The target, an arsenate reductase from Actinomycetes: MDVQVPDACTLPTAEQPLRLAEFDELFATAVRRVEPIAADHVRMSLTGPTGLAEKVRDLTARESECCSFFAFTITPQPATDGEALALDISVPAVYTDVLDSLAQRAAAVSTGTAS

The starting design, a 74-residue minibinder: NPPLELIRALLEAIKNAKSYPQAAMMFSLFELARPKLERKMRSSSRAEQREFERLEREMRRVFEEHRREAARNQ

A model of the two together, with the target as the first chain:
């Protein structure tokens, strides 16, 4: 009988609730730029070590199974060392405030701005 | 009223969730967006504000049902 704690990242009760924390880890370690393309479309630029693409594909595939309103597109980018990706995230119009809130979180976490 | 449309869509999604992980992620996304939605609702009519509050209570109730069922199946 657990209380839902919105900002508690240390309460792993099921794999799927930790998916937002997995996104935060990705934002903190790999996301370099968050670009709003449109109200319903955000692009994130990622770099990281070998294995980044597989990690991102696995995370987004599992997220799509949970939340079908997210559409993820992963595009490999040229990289000198490791891997570079563009991650495009789109939602139906009704969900634009969710996408905007997620993009704002990604920008805040990726720049090291602690709240 | 876009905040009402969004919370209605999320409530419908959580009611139709097939598993606790799916319900939990949808609830987490609501909580992520909630401060923005609450700010936007401040300019809405009194009736719309009461409806938003009612839908929020319903969403928490439905989520708690999912959580309780998942705990029972452990």
């Amino acid at each position: 009988m657990d209380v839902q704690v919105p900002d508690a990242c240390t309460l792993p009760t099921a794999e799927q609730p930790l998916r937002l924390a997995e996104f935060d880890e990705l934002f903190a370690t790999a996301v370099r730029r968050v670009e709003p393309i449109a109200a319903d479309h955000v692009r994130m630029s990622l770099t990281g070590p070998t294995g980044l693409a597989e990690k991102v594909r696995d995370l987004t595939a599992r997220e799509s199974e949970c939340c079908s309103f997210f559409a993820f597109t992963i595009t490999p980018q040229p990289a000198t060392d490791g891997e570079a990706l563009a991650l495009d995230i789109s939602v139906p119009a009704v969900y634009t405030d969710v996408l905007d809130s997620l993009a704002q979180r990604a920008a805040a976490v990726s720049t090291g701005t602690a709240s | 009223n876009p905040p009402l449309e969004l919370i209605r869509a999320l409530l419908e999604a959580i009611k139709n969730a097939k598993s606790y992980p799916q319900a939990a992620m949808m609830f987490s996304l609501f909580e992520l967006a909630r401060p923005k939605l609450e700010r936007k609702m401040r300019s809405s009519s009194r009736a719309e504000q009461r409806e938003f509050e009612r839908l929020e209570r319903e969403m928490r109730r439905v989520f708690e049902e999912h959580r309780r069922e998942a705990a029972r199946n452990q």

The site centered on a hydrophobic patch formed by the target's F69, F70, Y95 and V98, with R19, E63, C66 and C67 on one flank and the acidic D97 and D100 on the other. The binder's second helix lay across it, from Q22 by the cysteines, through L29 on the patch, to K36 and K40 by the aspartates. Its first helix added L6, A9 and L10 around target Y95. All structures and outcomes here were computed rather than measured, so real binding may differ.

Each round applied one or two swaps to the baseline, meaning the best binder so far. Round 1 combined F27->Q and L29->F in the second helix, and predicted affinity held about level. The larger F29 kept the leucine's contacts with target F69, F70 and V98 and also reached L20, E63 and C67, while binder position 27 had no consistent partner either way. Touching more of the target brought no net benefit to this pair, and the start remained the baseline.

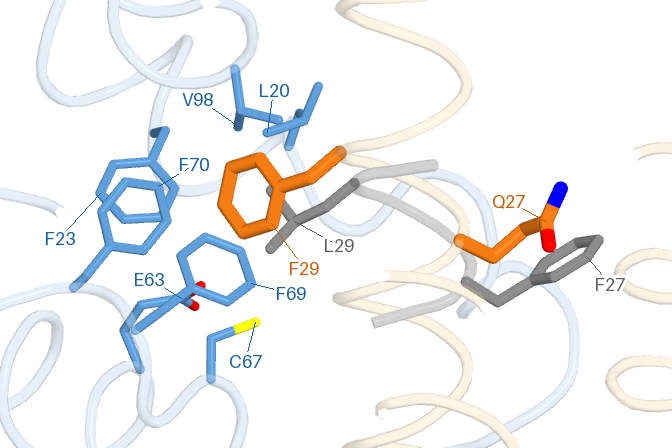
L29->F and F27->Q near target L20, E63, C67, F69, F70 and V98, with old side chains in gray, new ones in orange and target residues in blue. Dashes in these pictures mark polar contacts in a single prediction; the description keeps to bonds found in a majority of the models.

In round 2, M26->L made the modelled interaction stronger. The methionine had rested against target C67, and the leucine met both C67 and F69. A branched, less flexible side chain may have fitted this edge of the hydrophobic patch more neatly. L26 was carried forward.

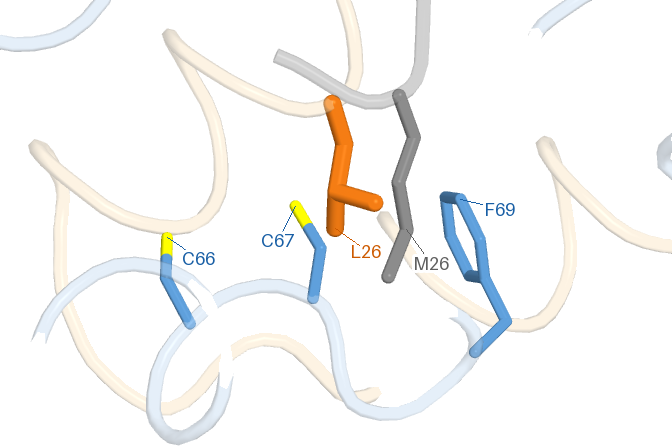
M26->L beside target C66, C67 and F69.

Round 3 tried A71->E, near the end of the third helix, and was computed to be about neutral. The alanine had no lasting contact, and the glutamate only grazed target L11. The binder shifted, bringing its Y20 against target P12 and its S28 against target L20, but the swap was not kept.

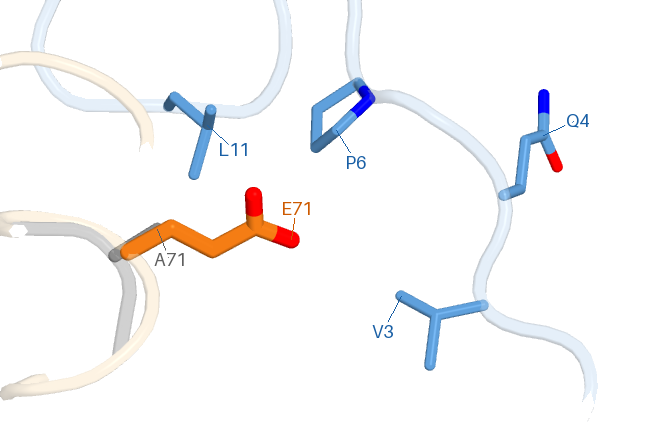
A71->E near target V3, Q4, P6 and L11, with the old binder overlaid on the new pose.

With F63->Y in round 4, predicted affinity hardly moved. This third-helix phenylalanine had leaned on target P12, whereas the tyrosine found no regular partner. The P12 contact therefore seemed to contribute little, and the baseline stayed as it was.

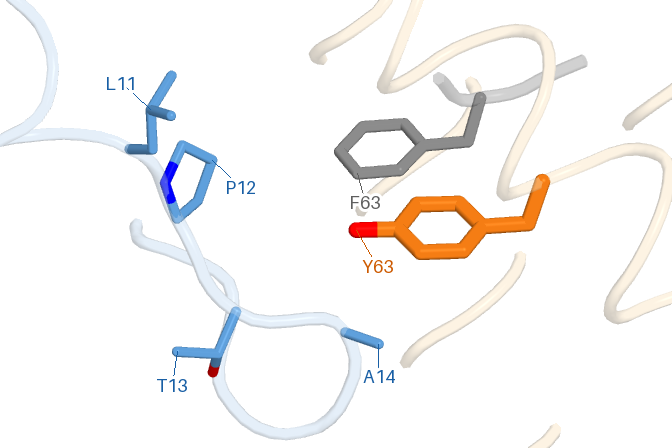
F63->Y alongside target L11, P12, T13 and A14.

Round 5 paired Q22->F with K36->S, and the modelled interaction got much weaker. F22 still lay against target C66 but could not make the glutamine's hydrogen bond to its backbone. Farther along the helix, K36 had touched target D97 and formed a salt bridge with D100, while the short serine merely brushed S101. The pose also shifted. Losing polar links on both flanks was a plausible cause, though their shares could not be separated, and both swaps were dropped.

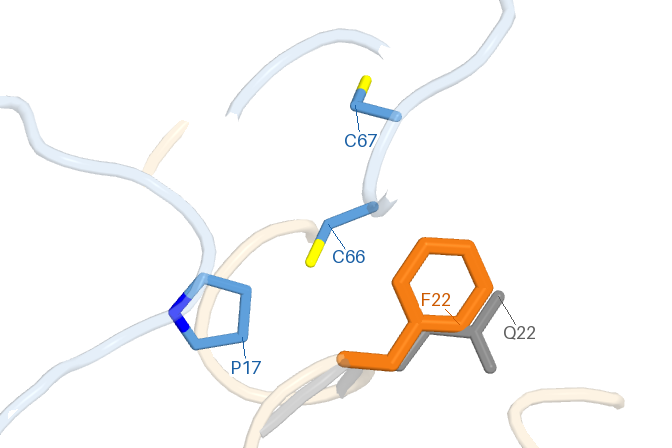
Q22->F near target P17, C66 and C67, with the old binder superimposed on the new pose.

K40->Y came alone in round 6, and predicted affinity fell sharply. The lysine had formed a salt bridge with target D97, and the uncharged tyrosine did not settle against anything. Binder Q22 also lost its hydrogen bond to target C66, and binder K36 its packing against target D100. This suggested that the charge pair helped seat the whole helix, and K40 stayed.

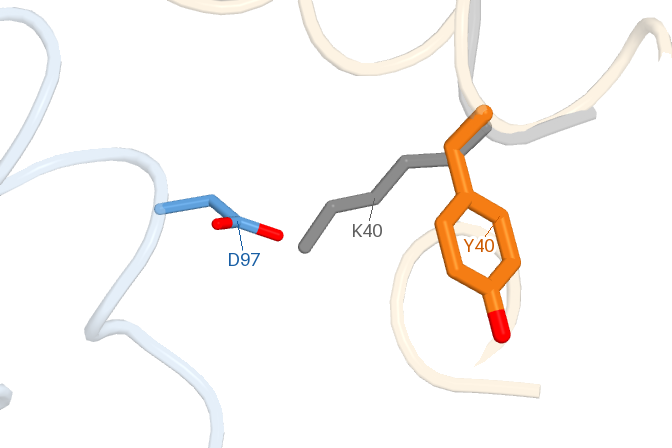
K40->Y opposite target D97.

In round 7, L10->Y plus M25->D was computed to be strongly unfavorable. L10 had sat against target F69 and Y95, and M25 among target R19, L20, E63 and C67. The variant docked differently, with Y10 on target Q104 and D25 forming a salt bridge to target R33 and a hydrogen bond to the backbone of V34. An aspartate may have been repelled by target E63 at the original site, or the tyrosine may have crowded the aromatic patch. Neither was retained.

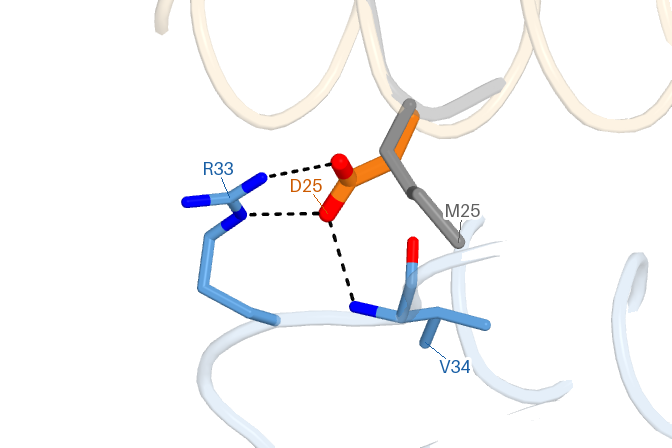
M25->D with target R33 and V34, the old binder laid over the new pose.

Round 8 made L32->A and R67->H, which weakened the modelled interaction greatly. L32 had spanned target S101, L102 and R105, but alanine only just reached S101. The binder shifted, and its K36 stopped packing against target D100. Position 67 in the third helix had no stable contact before or after, so the loss of leucine's bulk was the likelier cause, though it was not tested alone. The baseline was unchanged.

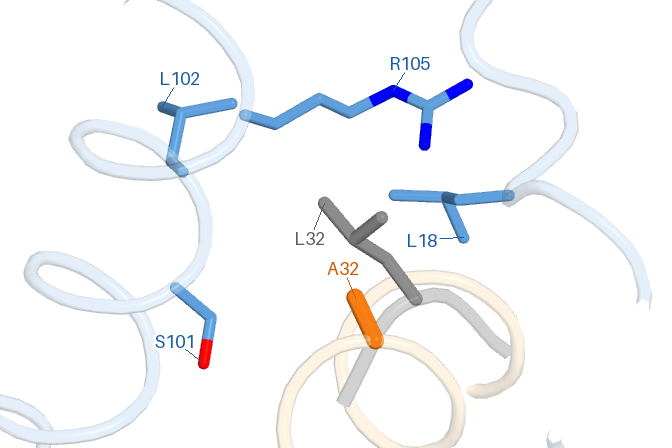
L32->A facing target L18, S101, L102 and R105.

L10->I and F27->W, in round 9, left predicted affinity roughly where it was. Isoleucine traded the leucine's packing against target F69 and Y95 for glancing contact with Y95 and V98, and the ring at binder position 27 moved from target P12 to A14. These hydrophobic replacements appeared tolerable together but were not adopted.

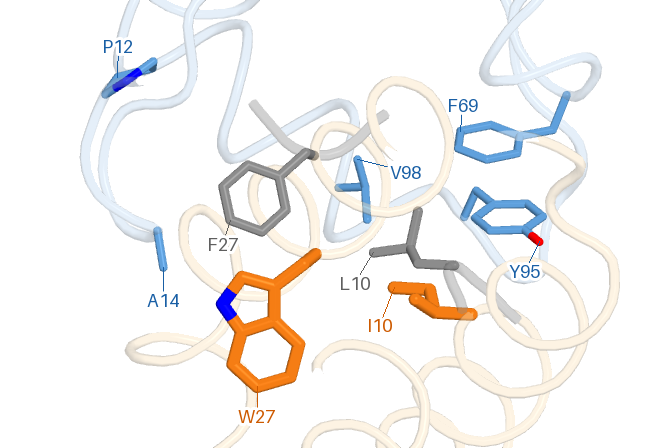
L10->I and F27->W among target P12, A14, F69, Y95 and V98.

Round 10 introduced L29->R and L32->K, and predicted affinity dropped steeply. L29 had covered target C67, F69, F70 and V98, and L32 had lain against target S101, L102 and R105. The variant could not be placed reliably, so there were no new contacts to read. Burying positive charges on a largely nonpolar surface, one of them beside target R105, was probably costly. Both leucines stayed.

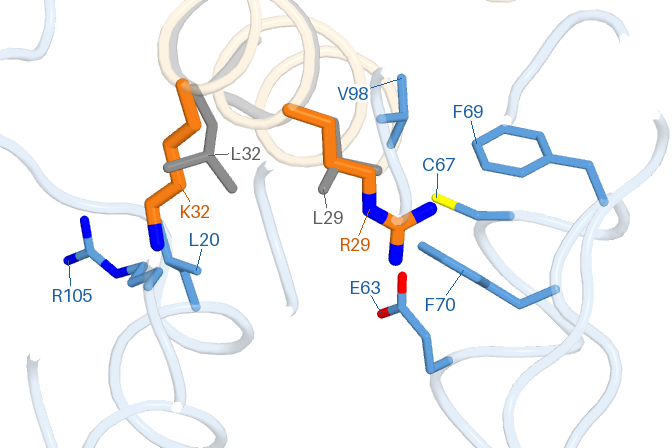
L29->R and L32->K overlaid on the earlier design's pose, near target C67, F69, F70, V98 and R105.

The swaps in round 11 were K40->L and F63->Y, computed to be highly unfavorable together. K40 had paired with target D97 and F63 had touched target P12, but the variant's position on the target was uncertain. Since F63->Y alone had been neutral on this same baseline, the result pointed to the missing salt bridge, in agreement with K40->Y. The pair was discarded.

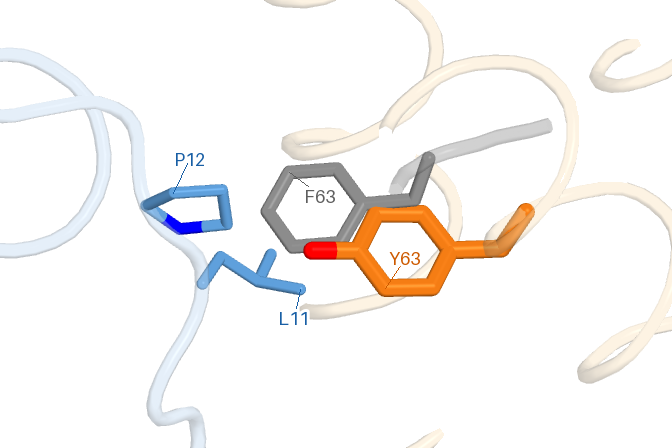
F63->Y shown with target L11 and P12.

For round 12, Q22->F was joined by A33->R, and the modelled interaction became far weaker. No dependable pose emerged. Phenylalanine could not supply the glutamine's hydrogen bond to the target C66 backbone, and a long, charged arginine probably fitted poorly where the small A33 had sat against target V98. Either or both could have been responsible, and neither was kept.

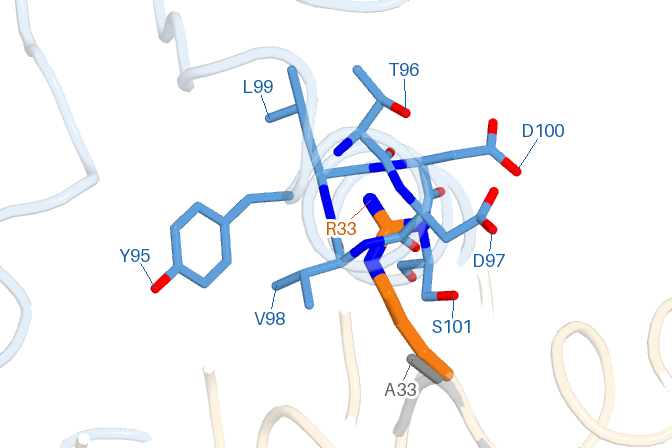
A33->R placed on the earlier design's pose, beside target Y95, D97, V98, D100 and S101.

Round 13 brought A24->Y and S28->E into the second helix, and predicted affinity rose. The serine had only skimmed target P17 and L20, whereas the longer glutamate lay against L20 and hydrogen bonded to its backbone. Y24 touched target P17 as the alanine had, and binder P21 now joined it there. A carboxylate is a good acceptor for an exposed backbone amide, which offered one explanation, but this round did not separate the swaps. Both entered the baseline.

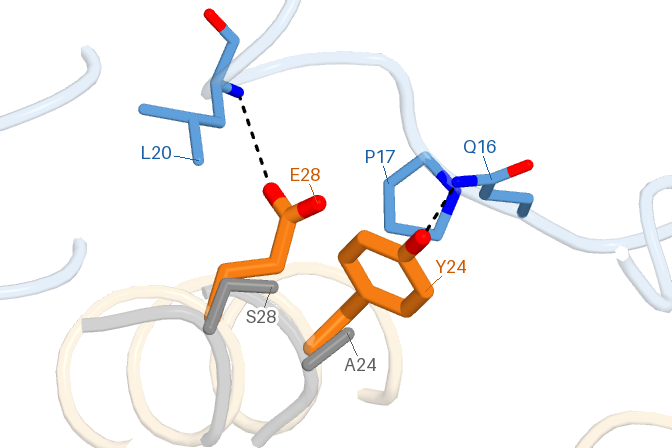
S28->E and A24->Y next to target Q16, P17 and L20.

L32->F, in round 14, was computed to be very unfavorable. The phenylalanine retained contact with target S101, L102 and R105 and added L20, so the contacts did not explain the loss. Taken with the alanine and lysine variants, it suggested a spot suited to leucine's particular size and shape. L32 remained.

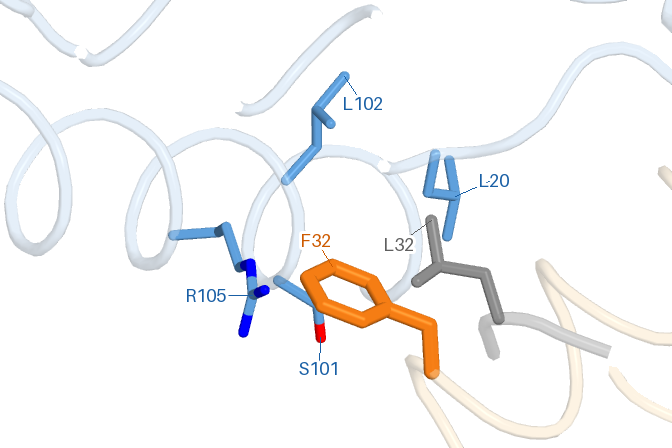
L32->F amid target L20, S101, L102 and R105.

Round 15 tested E5->V with R67->K, and the modelled interaction was about as strong as before. In the first helix, valine rested on target V94, which the glutamate had scarcely reached. Neither residue at binder position 67 engaged the target consistently. The added hydrophobic contact at the rim seemed to count for little, and the baseline stood.

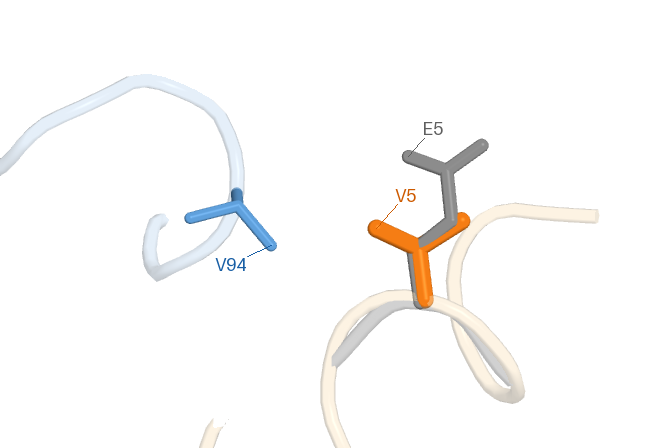
E5->V beside target V94.

After M25->H and K36->R in round 16, predicted affinity went up. H25 stayed against target R19, E63 and C66, gave up C67 and gained a hydrogen bond to E63. R36 remained alongside target D97 and D100, exchanging the lysine's salt bridge with D100 for a hydrogen bond to Q104. Binder L10 also lost touch with target F69. Both new side chains can pack while donating hydrogen bonds, which may have suited these polar flanks. They were carried forward together, with the credit unresolved.

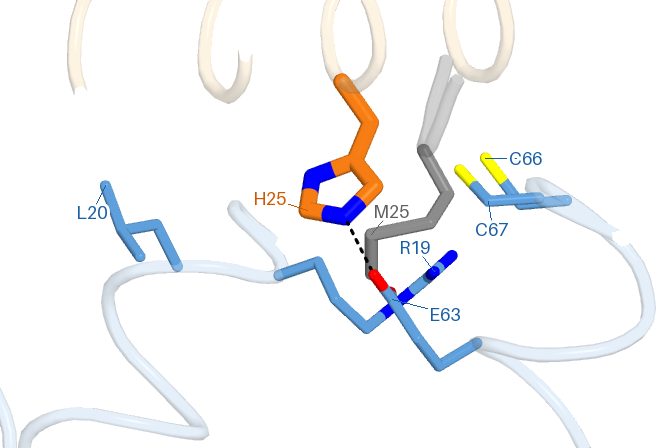
M25->H surrounded by target R19, L20, E63, C66 and C67.

Round 17, E5->Q with F27->L, was computed to make little difference. Q5 brushed target V94 just as the glutamate had, and L27 settled against target V5 where the phenylalanine had only grazed Q4. Both binder positions again looked permissive, and neither swap was taken up.

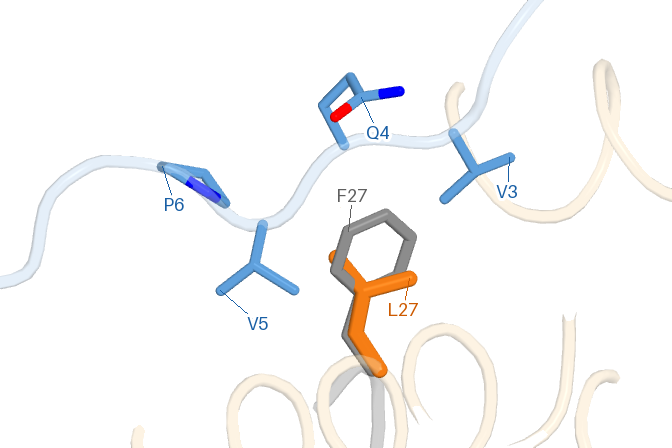
F27->L near target V3, Q4, V5 and P6.

H25->F in round 18 weakened the modelled interaction. The phenyl ring kept target R19, E63 and C66 and added L20 and C67, and binder Y24 gained packing and a hydrogen bond with target R19. However, the histidine's hydrogen bond to target E63 was gone. A polar partner for that carboxylate was apparently worth more than the added contacts, so H25 stayed.

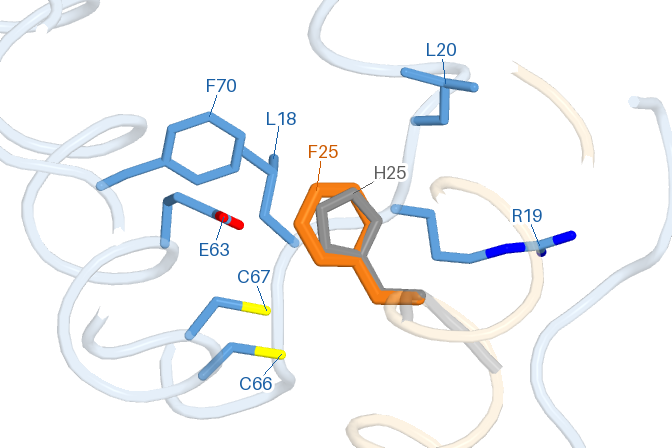
H25->F among target R19, L20, E63, C66 and C67, with the old binder aligned to the new pose.

Round 19 made the reversion Y24->A, and predicted affinity was essentially unchanged. By then the tyrosine lay against target P6, L11, P12 and L18. Alanine kept none of these contacts, although binder E28 picked up target L18. The ring thus seemed dispensable, hinting that S28->E had mattered more in round 13. With no gain from the swap, the baseline kept Y24.

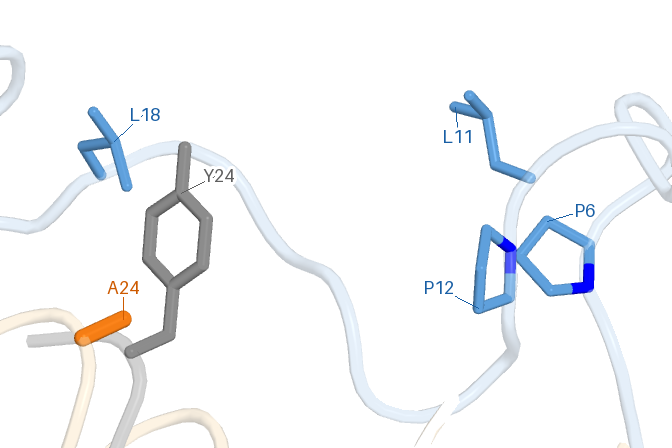
Y24->A with target P6, L11, P12 and L18.

The best design overall was the one from round 16, which carried A24->Y, M25->H, M26->L, S28->E and K36->R: NPPLELIRALLEAIKNAKSYPQAYHLFELFELARPRLERKMRSSSRAEQREFERLEREMRRVFEEHRREAARNQ

Its predicted affinity was far above that of the start, and its interface was modelled with confidence. All the retained swaps lay in the second helix. Some contacts seen along the way did not persist: L26 now rested only on target C67, and E28 lay against target L20 without the backbone hydrogen bond, so the explanations for those gains remained tentative. The binder also met the target's N-terminal stretch, with Y20 and R60 hydrogen bonding to the backbones of target T10 and D2, respectively.

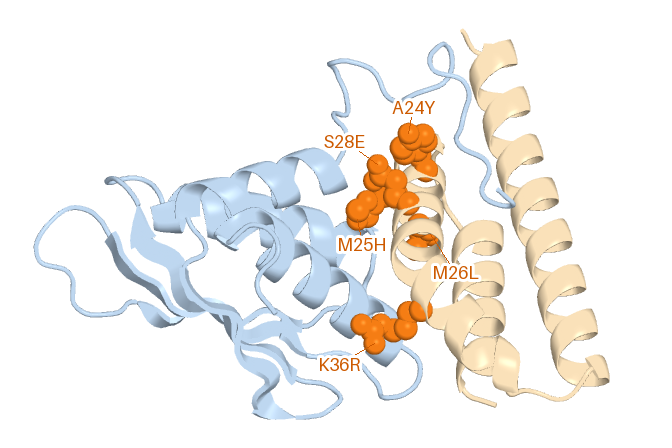
The whole final complex, with the target in pale blue, the binder in pale orange and the side chains that differ from the start as orange spheres.

Against this target, the predictions favored a helix with a hydrophobic middle and polar anchors on both flanks. In the middle, that meant leucine at binder position 26 by target C67, leucine or possibly phenylalanine at 29 over target F69, F70 and V98, leucine at 32 against target S101, L102 and R105, and probably a small residue at 33. On the cysteine flank, they favored binder Q22 bonding to the target C66 backbone, H25 bonding to target E63, and E28 against target L20. On the acidic flank, they favored binder K40 paired with target D97 and a long basic residue at 36, arginine in the best design. Binder positions 5, 24, 27, 63 and 71 were largely indifferent to the swaps tried.

The clearest things to avoid, each computed from a single swap, were losing the positive charge at binder position 40 and putting phenylalanine in place of L32 or H25. Paired swaps also argued against positive charges at 29, 32 or 33, aspartate at 25, tyrosine at 10, phenylalanine at 22, and short side chains at 32 or 36. Overall, the predictions favored a matched shape in the middle and matched polar partners on the flanks over simply touching more of the target.